# Antibody replacements against a primase/NTPase domain protein

The target is a Rhodobacterales protein containing a DNA primase/nucleoside triphosphatase C-terminal domain, and the sequence here may cover just one domain. Its site combines acidic side chains, hydrophobic patches and the tail of the chain.

Target sequence: MEWQKQGLNPPKIVLDQVAAYKTSMDSVSQFVDQECEIDTDAKFGASKLYEEYRGWCQAMGNKPQSTTSFKRSLEKLPGVYQNRASSGMQWHGIRPALG

Starting antibody Fv: VH: EVQLVQSGAEVKKPGASVKVSCKASGYSITSSPFHWVRQAPGQGLEWIGGIYINLGETKYRQKFQGRVTMTADTSTSTVYMELSSLRSEDTAVYYCARRLPPSPANLEVRRTYVWGQGTLVTVSS VL: DVQVTQSPSSLSASVGDRVTITCRSSQSVRNIFGRNWLSWYLHKPGKAPQLLIYEASKRLSGVPDRFSGSGSGTDFTLTISSLQPEDFATYYCMQNFISPFTFGQGTKVEIK

Backbone model:
Amino acid sequence: MEWQKQGLNPPKIVLDQVAAYKTSMDSVSQFVDQECEIDTDAKFGASKLYEEYRGWCQAMGNKPQSTTSFKRSLEKLPGVYQNRASSGMQWHGIRPALG
Amino acid sequence: EVQLVQSGAEVKKPGASVKVSCKASGYSITSSPFHWVRQAPGQGLEWIGGIYINLGETKYRQKFQGRVTMTADTSTSTVYMELSSLRSEDTAVYYCARRLPPSPANLEVRRTYVWGQGTLVTVSS
Amino acid sequence: DVQVTQSPSSLSASVGDRVTITCRSSQSVRNIFGRNWLSWYLHKPGKAPQLLIYEASKRLSGVPDRFSGSGSGTDFTLTISSLQPEDFATYYCMQNFISPFTFGQGTKVEIK
Repeated sequence: MEWQKQGLNPPKIVLDQVAAYKTSMDSVSQFVDQECEIDTDAKFGASKLYEEYRGWCQAMGNKPQSTTSFKRSLEKLPGVYQNRASSGMQWHGIRPALG
Repeated sequence: EVQLVQSGAEVKKPGASVKVSCKASGYSITSSPFHWVRQAPGQGLEWIGGIYINLGETKYRQKFQGRVTMTADTSTSTVYMELSSLRSEDTAVYYCARRLPPSPANLEVRRTYVWGQGTLVTVSS
Repeated sequence: DVQVTQSPSSLSASVGDRVTITCRSSQSVRNIFGRNWLSWYLHKPGKAPQLLIYEASKRLSGVPDRFSGSGSGTDFTLTISSLQPEDFATYYCMQNFISPFTFGQGTKVEIK
């Protein structure tokens, strides 16, 4: 017998919330998705990466998140973290995509 | 409008160097990556490397490492590719390409490029 | 480095034929959000490469709808549903997921 029977269809509001969540994916995740490479060997200046994000937001018509929120969002990505270098704060594990 | 205009054809002897230019119009050359791609006679397209000026990022395909240098001059809106120690197998058409910036008219189009017209470099004795 | 291999290297076809070209990458070119950074180009001698398909399956504006791309991860296909006289060219897939970026070796589509 089937382990799964045709169960209850999710309510319309549940389906609408899933669709809204996908279309409202935050601008930091969109920026990483479209404009960044995640790579264990990557290093990039923290101020410069935020400026790239802000510029991208302007081009896309998005309001940029604060530097604090941007940092918090990036730190959730696997292998992405900040360290101090002689040139200032750097991100590790992420950089703007060359492609 | 975004356009890339490359320097004219060159004939070089083995062992020499060539420096191909790619003059950009539209927006600043510092704000998006440029790439160089070549095609030798009877061969496929081959990525040589890329430069992202604003980021100080330069990457070359390993086979060109040590022979290729990519530079830019922001005052003339021009990027360059220099290839040294030329061999006959370096005879090719060399293309520059740059990533299109996001625009209000085309927000869904990502990682697409404008291409230069190509520069024929002939290496012969 | 990510190698990209096309098949076939060449084919002969007639106007009106359906043509299928495959592209396989040595590693996934899908990012953590599910996007496939794989493009298809058309190239004719004396001209710059022309983009047909970006993100594996998205047709660039102005490209005829007889061109379609499909696939995900490591396996990708370009299909020309009804070959036209202007479609005789060499086709390349390219991964722009991670540098160094790489092209397939090309597929030459010739008139039978």

H: and L: mark the antibody's heavy and light chains, and unprefixed residues belong to the target. Numbering runs sequentially along each chain. The site's helices carry Asp33, Glu35, Glu52, Trp56 and Met60, its strands carry Glu37, Phe44, Arg95 and Pro96, and its tail ends in Leu98 and Gly99.

Every structure, gain, loss and tie below is computed rather than measured. Each variant builds on the working design, the best so far, and is compared with it.

## H:Gly50Tyr + H:Arg111Thr

By the model, this variant is less likely to bind. The tyrosine packs against Leu98, which glycine only grazes, but threonine gives up H:Arg111's hydrogen bond to the Gln34 backbone and its contact with Gly99. H:Arg99 also lets go of Gly99, so the losses may outweigh the added packing.

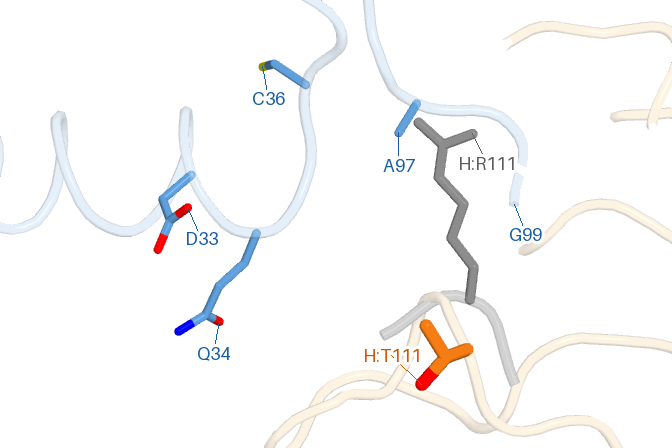
H:Arg111Thr, with the old side chain gray, the new one orange, and target residues including Gln34 and Gly99 blue. In every panel, a dashed line is a polar contact in that particular model; the text goes by what most predictions agree on, which may be fewer bonds.

## H:Leu55Glu + L:Asn96His

The predicted chance of binding is about the same, and the working design stays. Glutamate keeps leucine's contacts with Phe44 and Glu52 but loses Pro96, and its negative charge sits near that of Glu52 without an evident net cost. Histidine, like asparagine, only brushes Gly99.

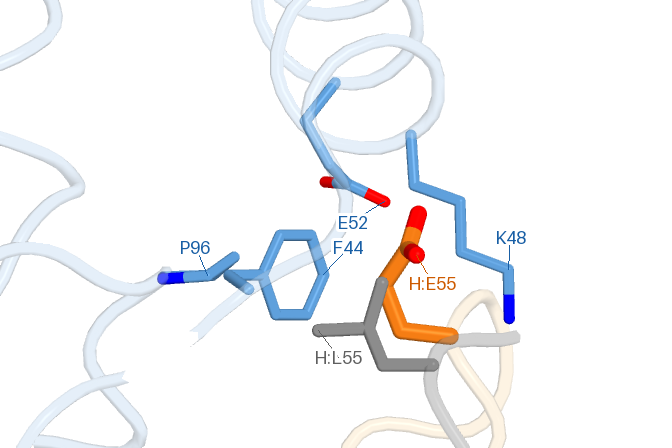
H:Leu55Glu beside Phe44, Lys48, Glu52 and Pro96.

## H:Ser103Asp

This replacement makes binding less likely in the model. Neither side chain holds a steady target contact, while elsewhere H:Tyr52 gains packing with Leu98 and H:Arg99 loses it with Gly99. Extra negative charge may suit an acidic site poorly, but the contacts offer no clear explanation.

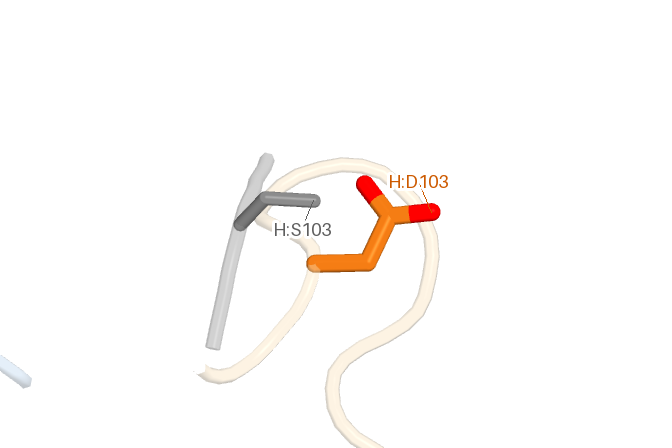
H:Ser103Asp, with the old binder overlaid on the new pose and no target residue close enough to draw.

## H:Arg99Tyr + L:Asn31Lys

The model finds this pair far less likely to bind. In the working design, H:Arg99 forms a salt bridge with Glu35 and hydrogen-bonds to the Gly99 backbone, while L:Asn31 bonds to both the backbone and side chain of Asp33. The variant cannot be placed reliably, so its contacts are unknown.

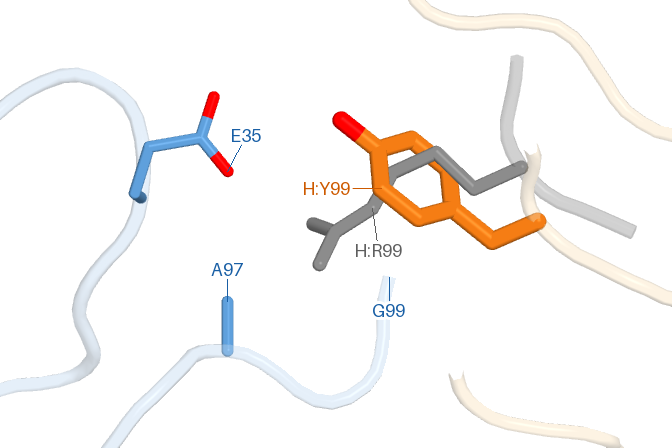
H:Arg99Tyr with Glu35, Ala97 and Gly99.

## H:Leu107Ala + L:Ile98His

Predicted binding becomes more likely, and this variant is the new working design. Alanine gives up leucine's packing against Met60, and histidine loses isoleucine's faint contacts with Glu37 and Asp39. The benefit may be indirect: H:Pro102 now rests against Trp56, and H:Glu57 forms a salt bridge with Arg95.

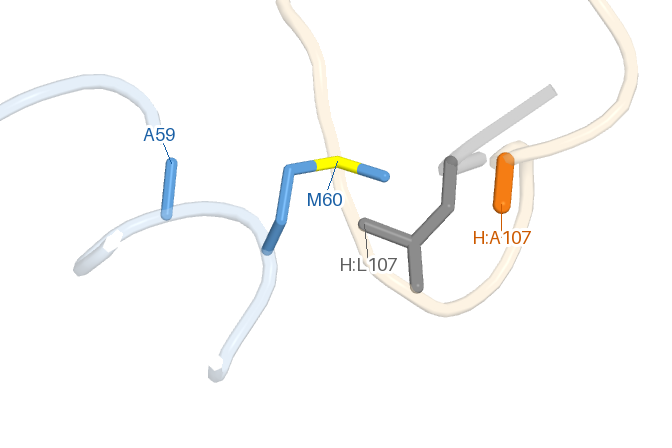
H:Leu107Ala near Ala59 and Met60.

## H:Gly56Ala + H:Pro102Asp

Here the modelled likelihood of binding falls. Aspartate keeps proline's contacts with Trp56 and Met60 but brings a negative charge close to Glu35, a plausible source of repulsion. Alanine loses glycine's light touch on Lys48. The pose shifts, and H:Asn54 loses its hydrogen bonds to Lys48 and Glu52.

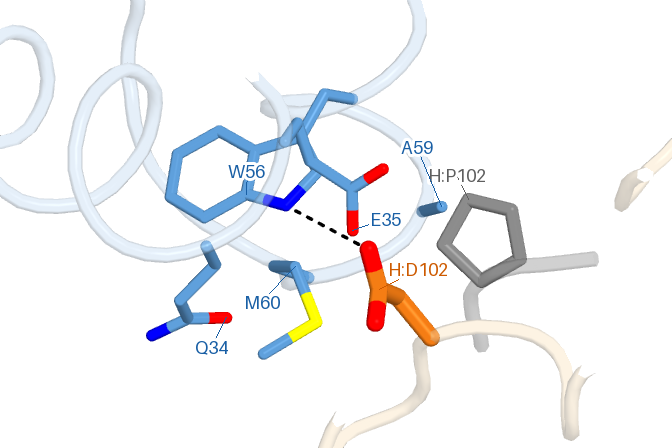
H:Pro102Asp among Glu35, Trp56 and Met60.

## H:Tyr113Ser + L:Phe101Gly

This variant is much less likely to bind, by the model. Both aromatic residues engage Gly99, tyrosine by a hydrogen bond to its backbone and phenylalanine by packing, and neither small replacement keeps a steady contact. H:His35 also loses its bond to Leu98. New contacts elsewhere apparently cannot compensate.

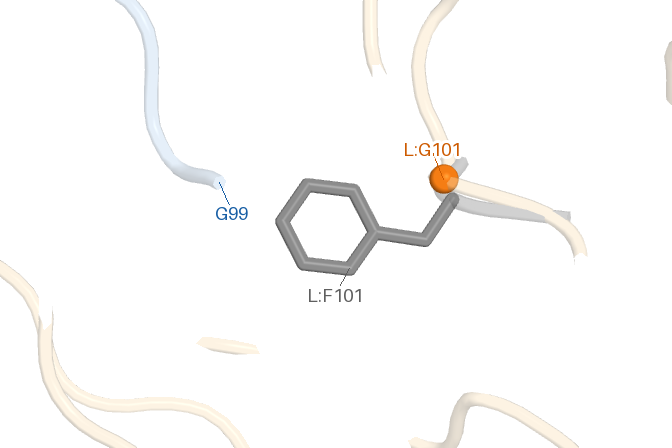
L:Phe101Gly near Gly99, with the old binder overlaid on the new pose.

## L:Ser99Arg

With this single replacement, the model rates binding more likely, and the arginine is carried forward. Serine scarcely reaches Leu98. Arginine forms a salt bridge with Glu37, hydrogen-bonds to the Pro96 backbone and lies against Arg95 and Leu98. These gains seem to outweigh both the nearby positive charge of Arg95 and that residue's lost salt bridge with H:Glu57.

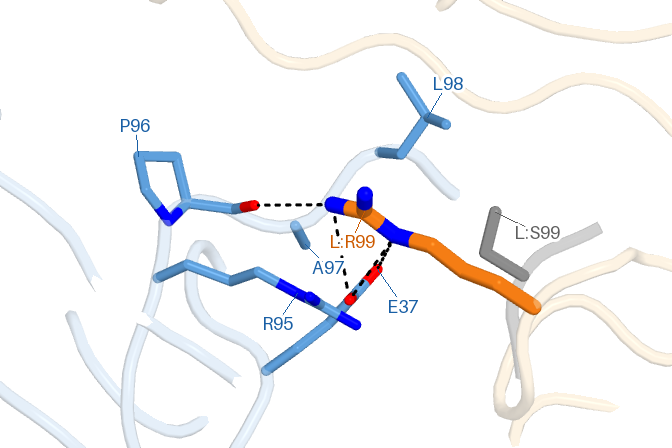
L:Ser99Arg with Glu37, Arg95, Pro96 and Leu98.

## H:Glu57Met + L:Phe101His

Binding is predicted to be less likely. Methionine trades glutamate's packing against Phe44 and Arg95 for Pro96 and Leu98. Histidine keeps phenylalanine's contact with Gly99 but not Leu98. The Gly99 backbone loses a bond from H:Arg99 and gains one from L:Asn96, so these exchanges leave the cause unclear.

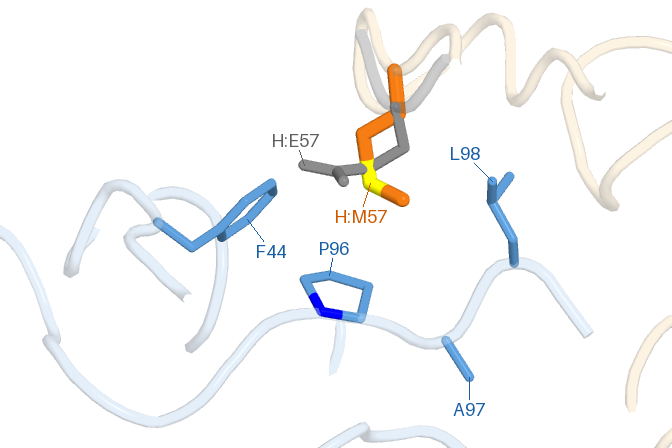
H:Glu57Met near Phe44, Pro96 and Leu98, with the old binder overlaid on the new pose.

## H:Pro104Ile

On its own, this replacement leaves the antibody far less likely to bind in the model. Proline sits against Met60, whereas the isoleucine variant yields no dependable pose. Since both are hydrophobic, proline's ring may matter because it holds the third heavy-chain loop in shape.

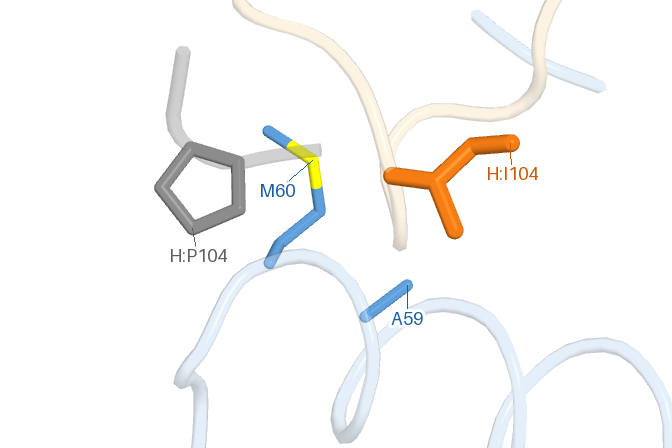
H:Pro104Ile near Ala59 and Met60, with the variant overlaid on the earlier design's pose.

## H:Leu55Phe + L:Phe33His

The computed likelihood of binding drops sharply. H:Phe55 keeps leucine's partners, Phe44, Glu52 and Pro96. L:His33 gives up phenylalanine's packing against Ser29 and Val32, stays on Asp33, and forms hydrogen bonds with Asp33 and Lys22. Losing nonpolar cover on this helix may be costly, though the heavy-chain replacement could contribute.

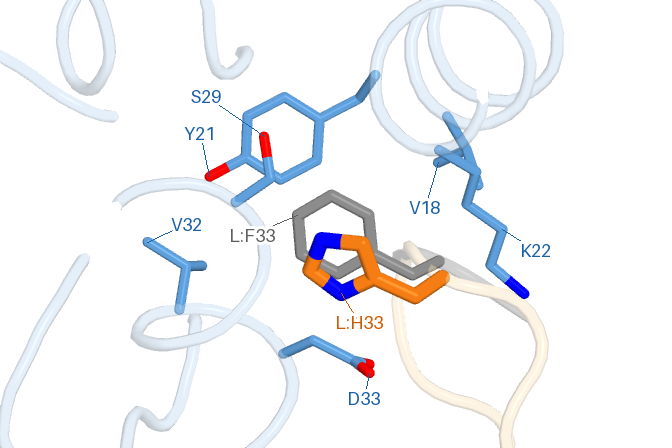
L:Phe33His with Lys22, Ser29, Val32 and Asp33, the old binder overlaid on the new pose.

## H:Asn54Arg + L:Phe101Leu

This pair is more likely to bind, by the model, and both replacements join the working design. Arginine exchanges asparagine's backbone hydrogen bond to Lys48 for a salt bridge with Glu52. Leucine keeps phenylalanine's contact with Gly99 but not Leu98, which H:Lys59 now packs against. The charge pairing is a plausible benefit, but neither replacement is tested alone.

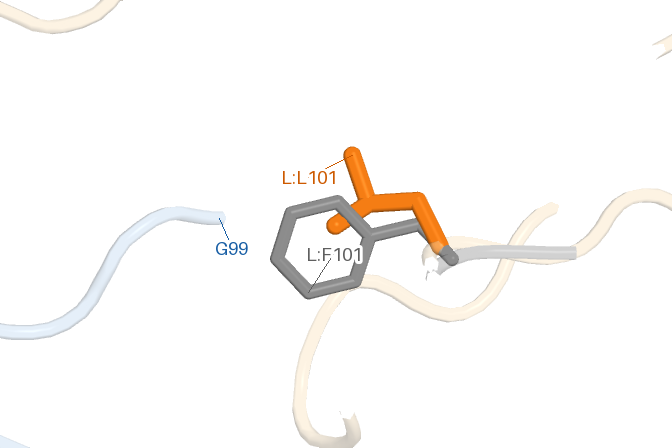
L:Phe101Leu beside Gly99, with the old binder overlaid on the new pose.

## H:Arg111Lys + L:Arg99Asn

The model finds binding about as likely as before, so the working design is unchanged. Lysine loses H:Arg111's bonds to the Gln34 and Cys36 backbones. Asparagine reduces L:Arg99's network to a hydrogen bond with Glu37. That polar link may suffice, although the contacts do not explain why so much loss is tolerated.

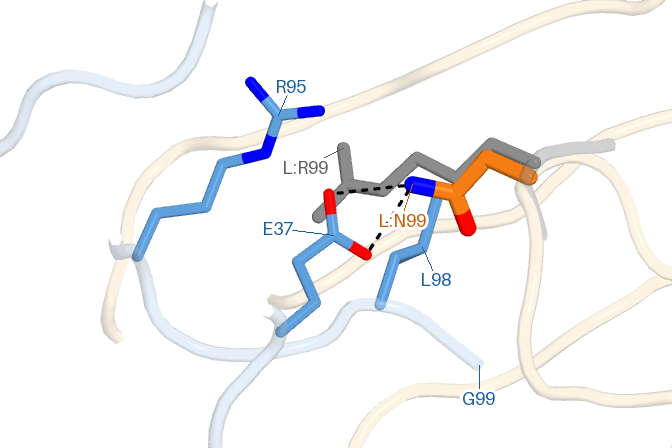
L:Arg99Asn near Glu37, Arg95 and Leu98, with the old binder overlaid on the new pose.

## H:Pro33His + H:Tyr113Phe

Together, these make predicted binding much less likely. Histidine replaces proline's packing against Leu98 with a hydrogen bond to its backbone. H:Tyr113 only grazes Gly99 at this stage, and phenylalanine makes no steady contact. Proline's fit or rigidity may be missed, as may tyrosine's hydroxyl.

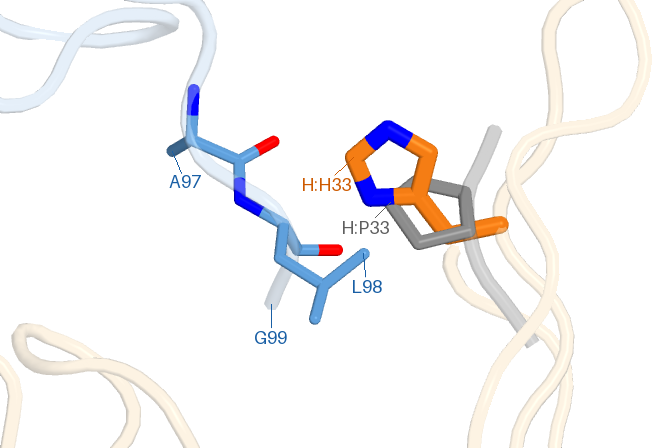
H:Pro33His beside Ala97, Leu98 and Gly99.

## H:Pro33Leu + H:Pro104Ile

By the model, this variant is far less likely to bind. Leucine only skims Leu98, where proline packs, and isoleucine loses Met60. The pose shifts, and the light chain loses contacts with Pro96 and Gly99. Because H:Pro104Ile causes a large drop alone, the cost of H:Pro33Leu is uncertain.

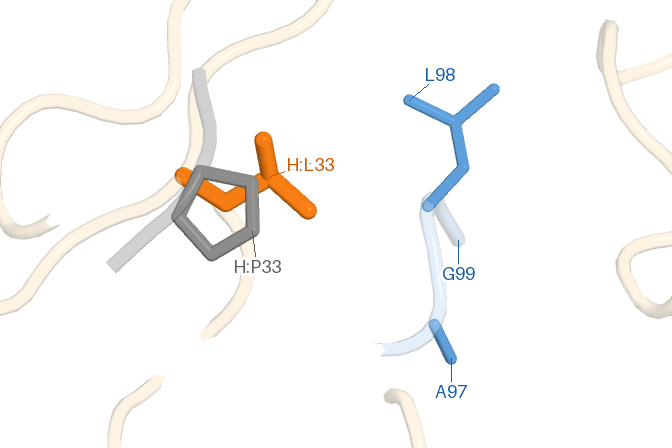
H:Pro33Leu with Ala97, Leu98 and Gly99.

## H:His35Thr + H:Ala107Ile

Binding becomes much less likely in the prediction. Threonine loses histidine's packing and hydrogen bond with Leu98. Isoleucine packs against Tyr21, Gln34 and Met60, well beyond alanine's reach, but the pose shifts and H:Arg99 loses Glu35, Ala97 and Gly99. The added packing appears a poor trade for that polar network.

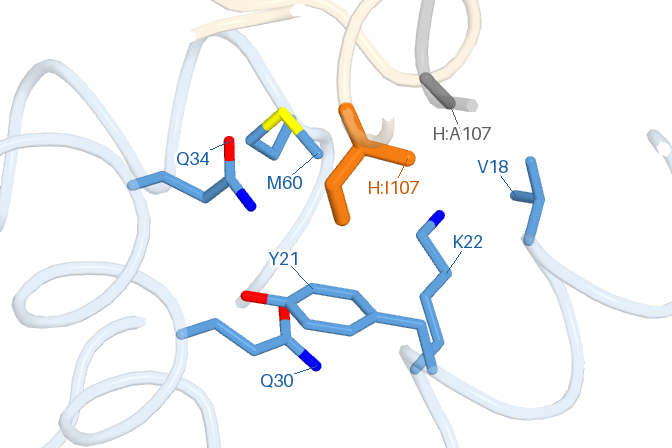
H:Ala107Ile near Tyr21, Gln34 and Met60, with the old binder overlaid on the new pose.

## The resulting design

The best design overall carries H:Asn54Arg + H:Leu107Ala + L:Ile98His + L:Ser99Arg + L:Phe101Leu. The model rates it far more likely to bind than the start and is confident in its interface.

Final sequences: VH: EVQLVQSGAEVKKPGASVKVSCKASGYSITSSPFHWVRQAPGQGLEWIGGIYIRLGETKYRQKFQGRVTMTADTSTSTVYMELSSLRSEDTAVYYCARRLPPSPANAEVRRTYVWGQGTLVTVSS VL: DVQVTQSPSSLSASVGDRVTITCRSSQSVRNIFGRNWLSWYLHKPGKAPQLLIYEASKRLSGVPDRFSGSGSGTDFTLTISSLQPEDFATYYCMQNFHRPLTFGQGTKVEIK

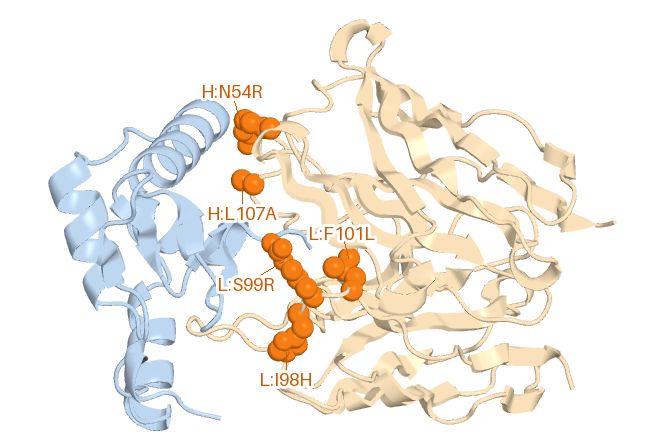
The whole final complex, with the target pale blue, the binder pale orange and side chains that differ from the start as orange spheres.

## What this target wants from a binder

The predictions favor positive or hydrogen-bonding partners for the target's acids: H:Arg99 at Glu35, H:Arg54 at Glu52, L:Asn31 and L:Arg35 at Asp33, and L:Arg99 at Glu37. Only the last is isolated as a gain, and asparagine is tolerated there in a paired variant.

They also favor a closely held tail, with H:Pro33 and H:His35 on Leu98, H:Arg99 bonding to the backbone, and a nonpolar side chain such as L:Leu101 against Gly99. On the helices, the preferred design uses L:Phe33 at Val32, H:Pro102 at Trp56 and H:Pro104 at Met60, while the small H:Ala107 is enough.

The clearest things to avoid, by the model, are isoleucine in place of H:Pro104 and aspartate in place of H:Ser103. Paired variants also argue against an acid near Glu35, a more polar ring at L:Phe33, and very small replacements for the residues around the tail.